# Binding a Parcubacteria thioredoxin domain

A tryptophan beside a pair of cysteines is the landmark of this site on a thioredoxin domain-containing protein from the Parcubacteria group. Nearby lie an acidic helical stretch and a loop. The binder is a 90-residue minibinder.

Target sequence: MKLLKFGAVWCKECLVMKPMWAEIEEEIPELASEYYEADDNPEILKKYSVSDVPAFIFLDKEGTEILRLQGLQSKEELVKIVKENLDK

Starting binder: SDEELRRKVEEAIEKVRRGESKEEMVEEAAEFVRRHMPHHAGAAHRGDYIILMIGTKVVWYDAKDVSQEELLELLKKHLREAARYAIENQ

All structures and outcomes here are computed predictions, not measurements. Each trial alters the template, meaning the best design so far. Residues belong to the binder unless marked as the target's.

## Trial 1

Should I expect M53G/V58L to leave binding intact, or change it?

Result: Change it, greatly for the better in the prediction. Met53, on the second strand, lies against target Ala8, Trp10 and Ala38, whereas glycine only grazes the tryptophan. On the third strand, Leu58 keeps valine's backbone hydrogen bond to target Ser51 and also reaches target Trp10 and Leu45. Ala44 gains contact with target Asp39. Removing methionine may make room for leucine in this hydrophobic patch, though neither replacement is tested alone. Both enter the template.

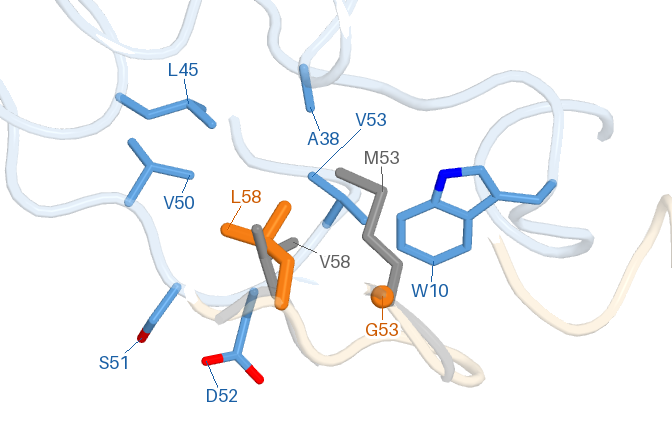
V58L and M53G near target Trp10, Leu45 and Ser51, with old side chains gray, new ones orange and target residues blue. Dashes in these pictures mark polar contacts in a single prediction; the discussion ignores those that don't recur across predictions.

## Trial 2

Does R46K/G55D/K57L outperform the template in predicted binding?

Result: No, it underperforms badly, and no reliable pose emerges. In the template, Arg46 and Lys57 form salt bridges with target Asp40 and Asp52. Leu57 cannot pair with an acid, and Asp55 puts a charge near target Trp10, so both are plausible liabilities.

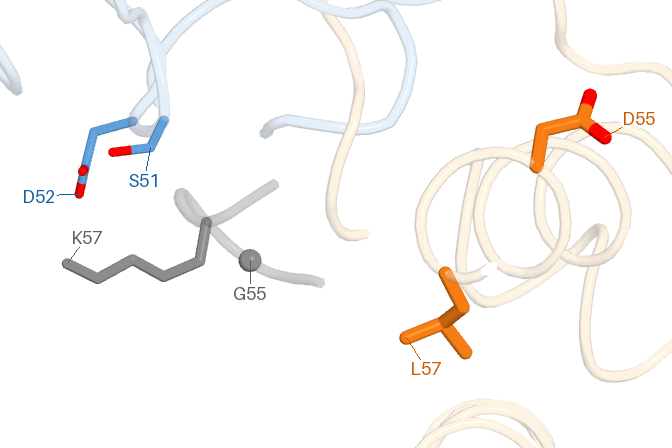
K57L and G55D overlaid on the template's pose, beside target Ser51 and Asp52.

## Trial 3

What happens to affinity when G42F/A44R/T56N is introduced?

Result: Predicted affinity falls sharply. On the first strand, Phe42 meets target Trp10 and Asp39, and Arg44 pairs with target Asp40. However, loop position 56 loses target Glu13, His39 loses target Lys12, and Arg46 loses target Pro42. The added bulk may displace existing contacts.

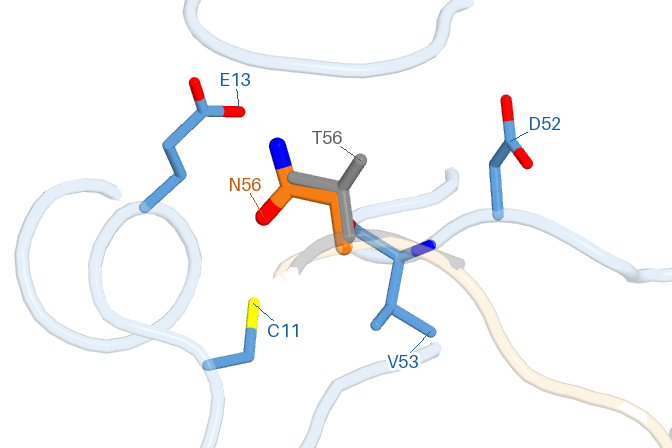
T56N beside target Glu13 and Val53.

## Trial 4

Is P38G/A41M/R46M predicted to improve on the template?

Result: No, it is a large step backward, with no dependable placement. Pro38 and Ala41 only skim target Trp10, but Arg46 has a salt bridge to target Asp40 that methionine cannot make. Glycine may also loosen the loop.

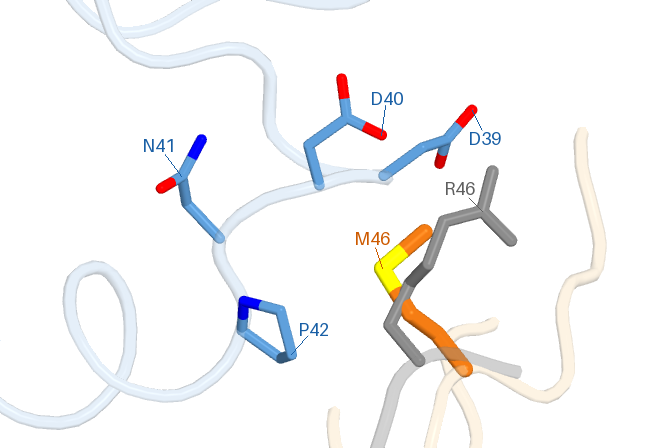
R46M near target Asp39, Asp40 and Pro42.

## Trial 5

Does P38Y/A44N/R46T bring a gain of affinity?

Result: No, it reduces computed affinity. Tyr38 reaches target Val9, and Asn44 and Thr46 hydrogen-bond to the backbone of target Asp39. These gains apparently fail to repay the loss of Arg46's salt bridge and His40's hydrogen bond to target Lys12.

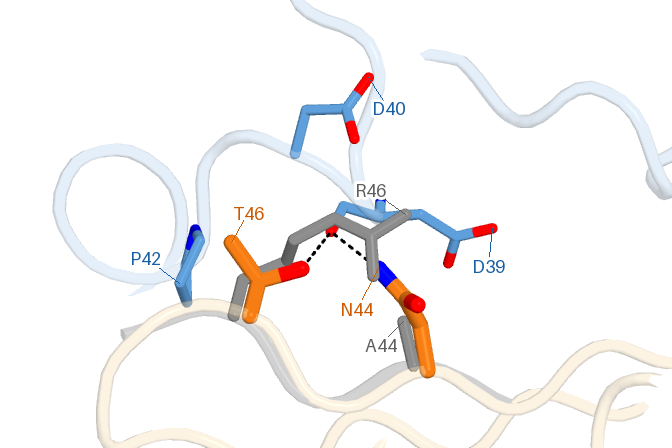
R46T and A44N beside target Asp39, Asp40 and Pro42.

## Trial 6

Should I expect R6K/G53M/T56S to preserve binding, or change it?

Result: Change it, much for the worse in the model. The restored Met53 covers target Trp10, Ala38 and Asp39, while Leu58 loses that tryptophan and Ala44 that aspartate. This suggests that methionine and leucine compete for space. Ser56 also gives up target Glu13, so the cause is not isolated. Position 6 has no lasting target contact.

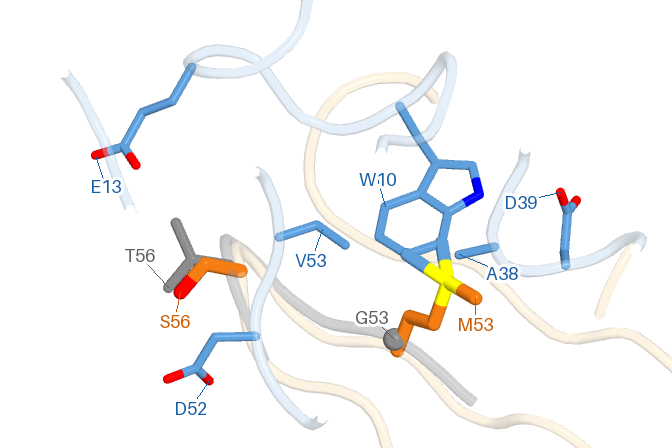
T56S and G53M near target Trp10, Glu13 and Ala38.

## Trial 7

Does I51W/Q90W outperform the template in modelled binding?

Result: No, it falls far short and has no trustworthy pose. Ile51, on the second strand, rests on target Asp39 and Pro42, where tryptophan may be too large. The terminal Gln90 hardly reaches target Lys12 and seems the less likely cause.

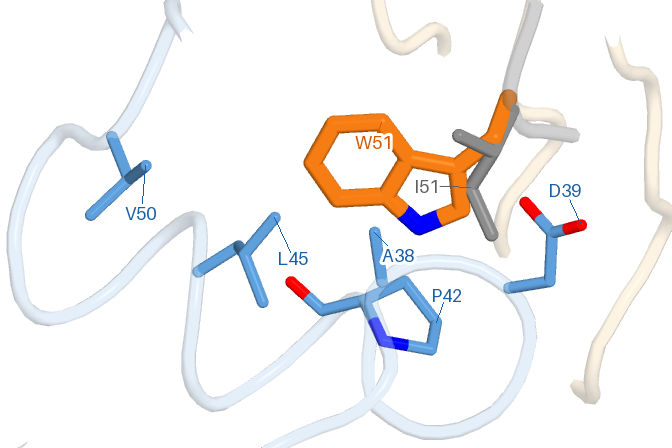
I51W near target Asp39, Pro42 and Leu45.

## Trial 8

What happens to affinity with Y49Q/T56I?

Result: Predicted affinity drops steeply, and the binder's placement becomes uncertain. Tyr49, on the second strand, spreads over target Pro42, Glu43 and Lys46, a surface glutamine probably covers poorly. Isoleucine also brings a larger, wholly nonpolar side chain to a position beside target Glu13.

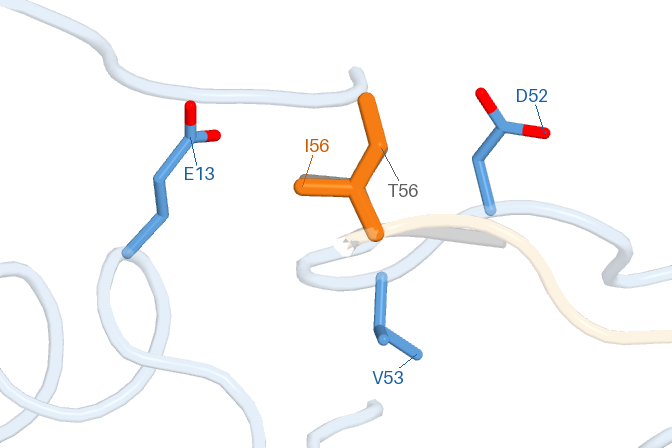
T56I beside target Glu13, Asp52 and Val53.

## Trial 9

Is P38Y/G53V/W60D predicted to be an improvement?

Result: No, it is a major setback, without a credible complex. Trp60, on the third strand, covers target Leu45, Lys46 and Ser49 through Ser51. A short, charged aspartate likely suits that surface poorly, and Val53 may crowd the space beside target Trp10.

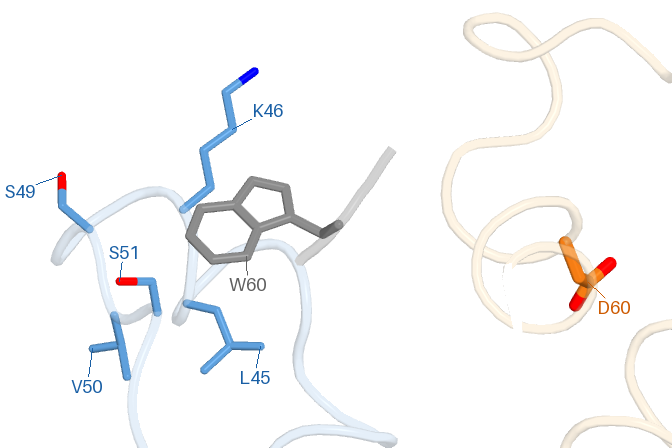
W60D overlaid on the template's pose, near target Leu45, Lys46 and Val50.

## Trial 10

Is A41Y/G42I/T56H a gain-of-affinity combination?

Result: No, it greatly reduces expected affinity and leaves the pose unresolved. Ala41 and Gly42 brush target Trp10, while Thr56 makes a backbone hydrogen bond with target Val53. Enlarging all three may prevent this close approach.

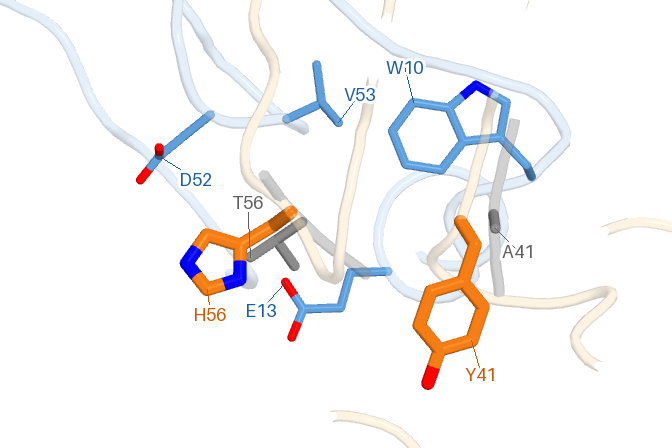
T56H and A41Y near target Trp10, Glu13 and Val53.

## Trial 11

Should I expect A44M/Y49F/L58E to leave binding intact?

Result: No, predicted binding changes much for the worse, with no reliable pose. Glu58 puts a charge where leucine nestles among target Trp10, Leu45 and Val53. Burying a carboxylate is costly, which makes it the natural suspect, though the larger Met44 and the hydroxyl lost at position 49 may contribute.

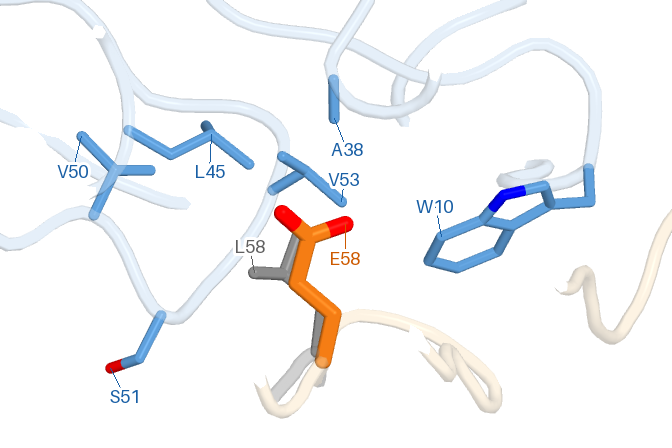
L58E overlaid on the template's pose, among target Trp10, Leu45 and Val53.

## Trial 12

Does W60Q/N89S outperform the template in predicted binding?

Result: Yes, it outperforms. Gln60 exchanges tryptophan's broad coverage for contact with target Pro42 and a hydrogen bond to that residue's backbone. Ser89, in the third helix, drops a marginal contact with target Lys12. A slimmer residue at position 60 may fit the target's helix more easily. Both replacements are carried forward.

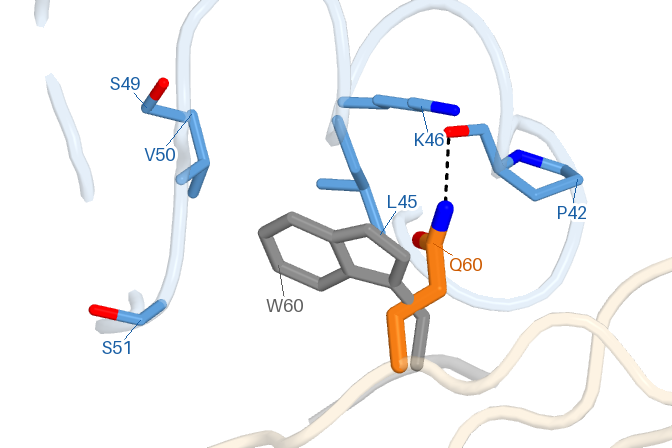
W60Q beside target Pro42, Leu45 and Lys46.

## Trial 13

What happens to affinity when H39E/S89N is introduced?

Result: Computed affinity holds steady. In its loop, Glu39 keeps histidine's contact with target Lys12 and adds target Leu15, but forms no salt bridge. Asn89 again grazes that lysine. Its return at no evident cost hints that position 60 drives the preceding gain. The template stays.

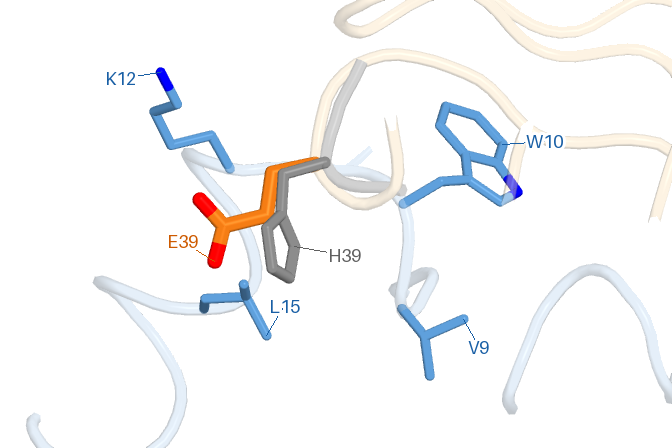
H39E near target Lys12 and Leu15.

## Trial 14

Is H39E/H45Y predicted to improve on the template?

Result: No, they are roughly equal, and the template is kept. Glu39 lies against target Lys12 as histidine does, and position 45, on the first strand, has no persistent target contact with either side chain.

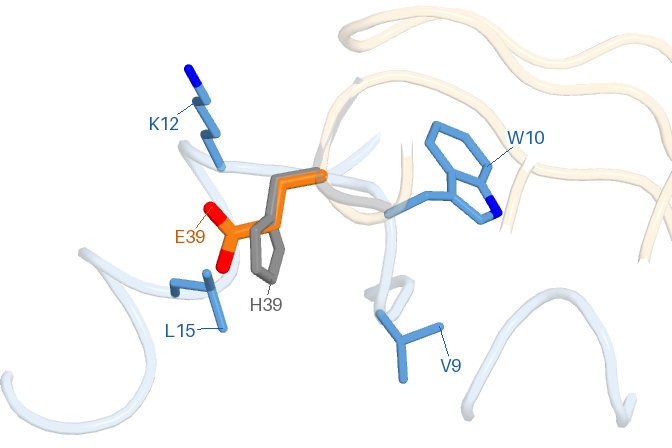
H39E beside target Trp10 and Lys12.

## Trial 15

Does V33L/H39E/R84E bring a gain of affinity?

Result: No, modelled affinity is essentially unchanged. Helix positions 33 and 84 stay off the interface, and Glu39 touches target Lys12 and Leu15. In three combinations, then, an acid beside that lysine shows no clear benefit, and it is not adopted.

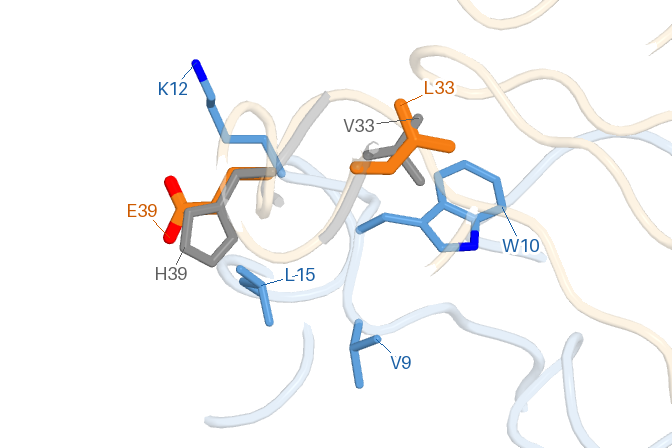
H39E and V33L, shown with target Lys12 and Leu15.

## Trial 16

Should I expect A41M/I54E/T56V to preserve binding, or change it?

Result: Change it, with a large predicted loss. Met41 finds target Lys12, Glu13 and Val16, but His40 lets go of the lysine. Val56 lacks threonine's backbone bond to target Val53, and Glu54 loses isoleucine's faint touch on target Trp10. Since valine has the same backbone groups as threonine, the missing bond suggests that the binder has shifted.

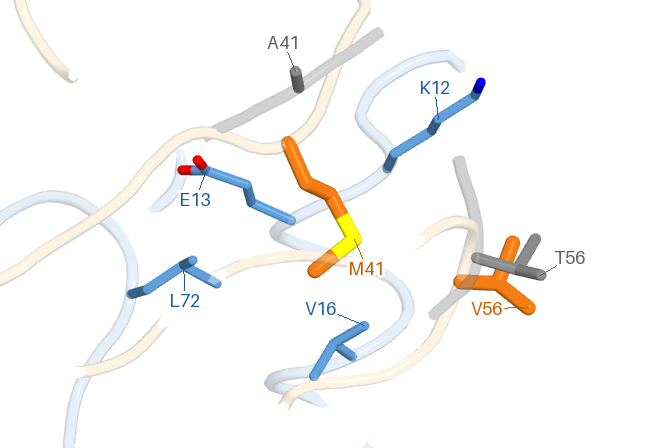
T56V and A41M near target Lys12, Glu13 and Val16, with the template overlaid on the new pose.

## Trial 17

Does T56S/Q60I/A83L outperform the template in computed binding?

Result: Yes, it outperforms. Ile60 trades glutamine's hydrogen bond for contact across target Pro42, Leu45 and Lys46, whose hydrocarbon portions plausibly suit it. Ser56 loses target Glu13 but keeps the backbone bond to target Val53, and Leu83 has no steady contact with the target. Elsewhere, His39 gains target Leu15. Serine's presence here points toward Met53 as the problem in trial 6. All three replacements enter the template.

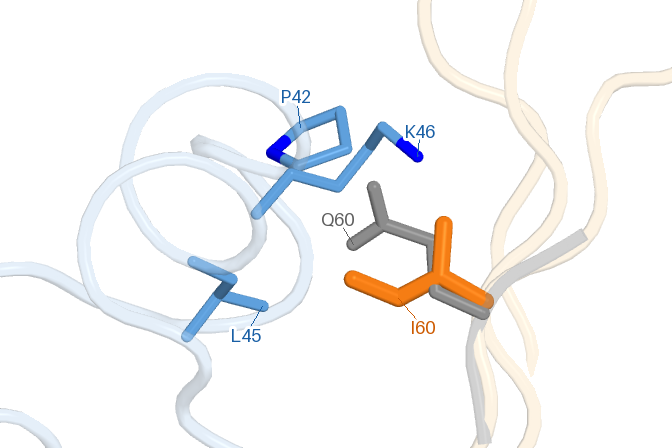
Q60I beside target Pro42, Leu45 and Lys46.

## Trial 18

What happens to affinity with Y49H/G55M?

Result: Predicted affinity falls heavily, and no convincing pose remains. Histidine offers less surface than Tyr49 to target Pro42, Glu43 and Lys46. Methionine may crowd the loop where Gly55 skirts target Trp10 and Cys11. Either could be responsible.

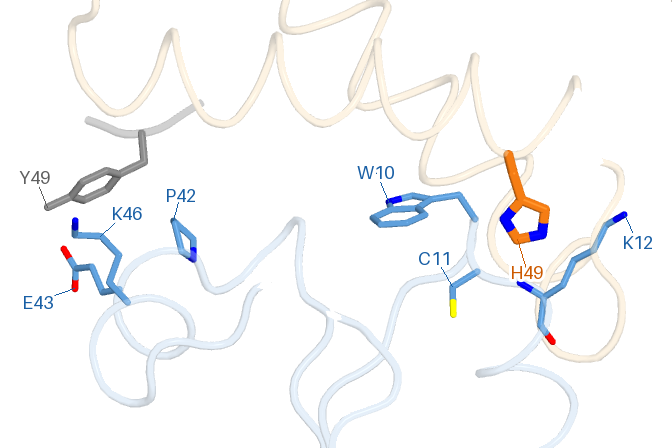
Y49H overlaid on the template's pose, near target Pro42, Glu43 and Lys46.

## What this target wants

The best design comes from trial 17 and is predicted to bind far better than the start. It carries M53G/T56S/V58L/W60I/A83L/N89S.

Final binder: SDEELRRKVEEAIEKVRRGESKEEMVEEAAEFVRRHMPHHAGAAHRGDYIILGIGSKLVIYDAKDVSQEELLELLKKHLREALRYAIESQ

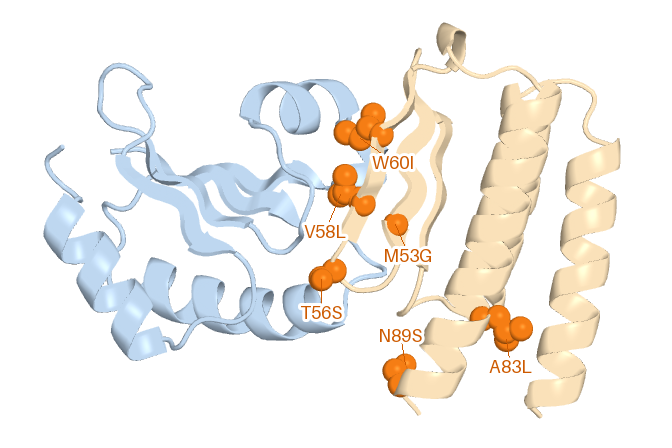
The final complex, with the target pale blue, the binder pale orange and side chains that differ from the start as orange spheres.

The predictions favor an aliphatic center: Leu58 against target Trp10 and Leu45, with glycine at 53 apparently leaving it room, and Ile60 on target Pro42, Leu45 and Lys46. Ile51 and the ring of Tyr49 extend the cover over that helix. Backbone hydrogen bonds join His40, Ser56 and Leu58 to target Trp10, Val53 and Ser51, respectively. Around them, the positive Arg46 and Lys57 pair with target Asp40 and Asp52, and His40 hydrogen-bonds to target Lys12. Position 39 accepts histidine or glutamate.

The predictions disfavor variants with acids at 58 or 60, added bulk at 41, 42, 44, 51, 53 or 55, or replacements of Arg46, Tyr49 or Lys57. At 56, only serine and threonine appear in favored designs. Because every trial combines replacements, these preferences for single positions remain inferences.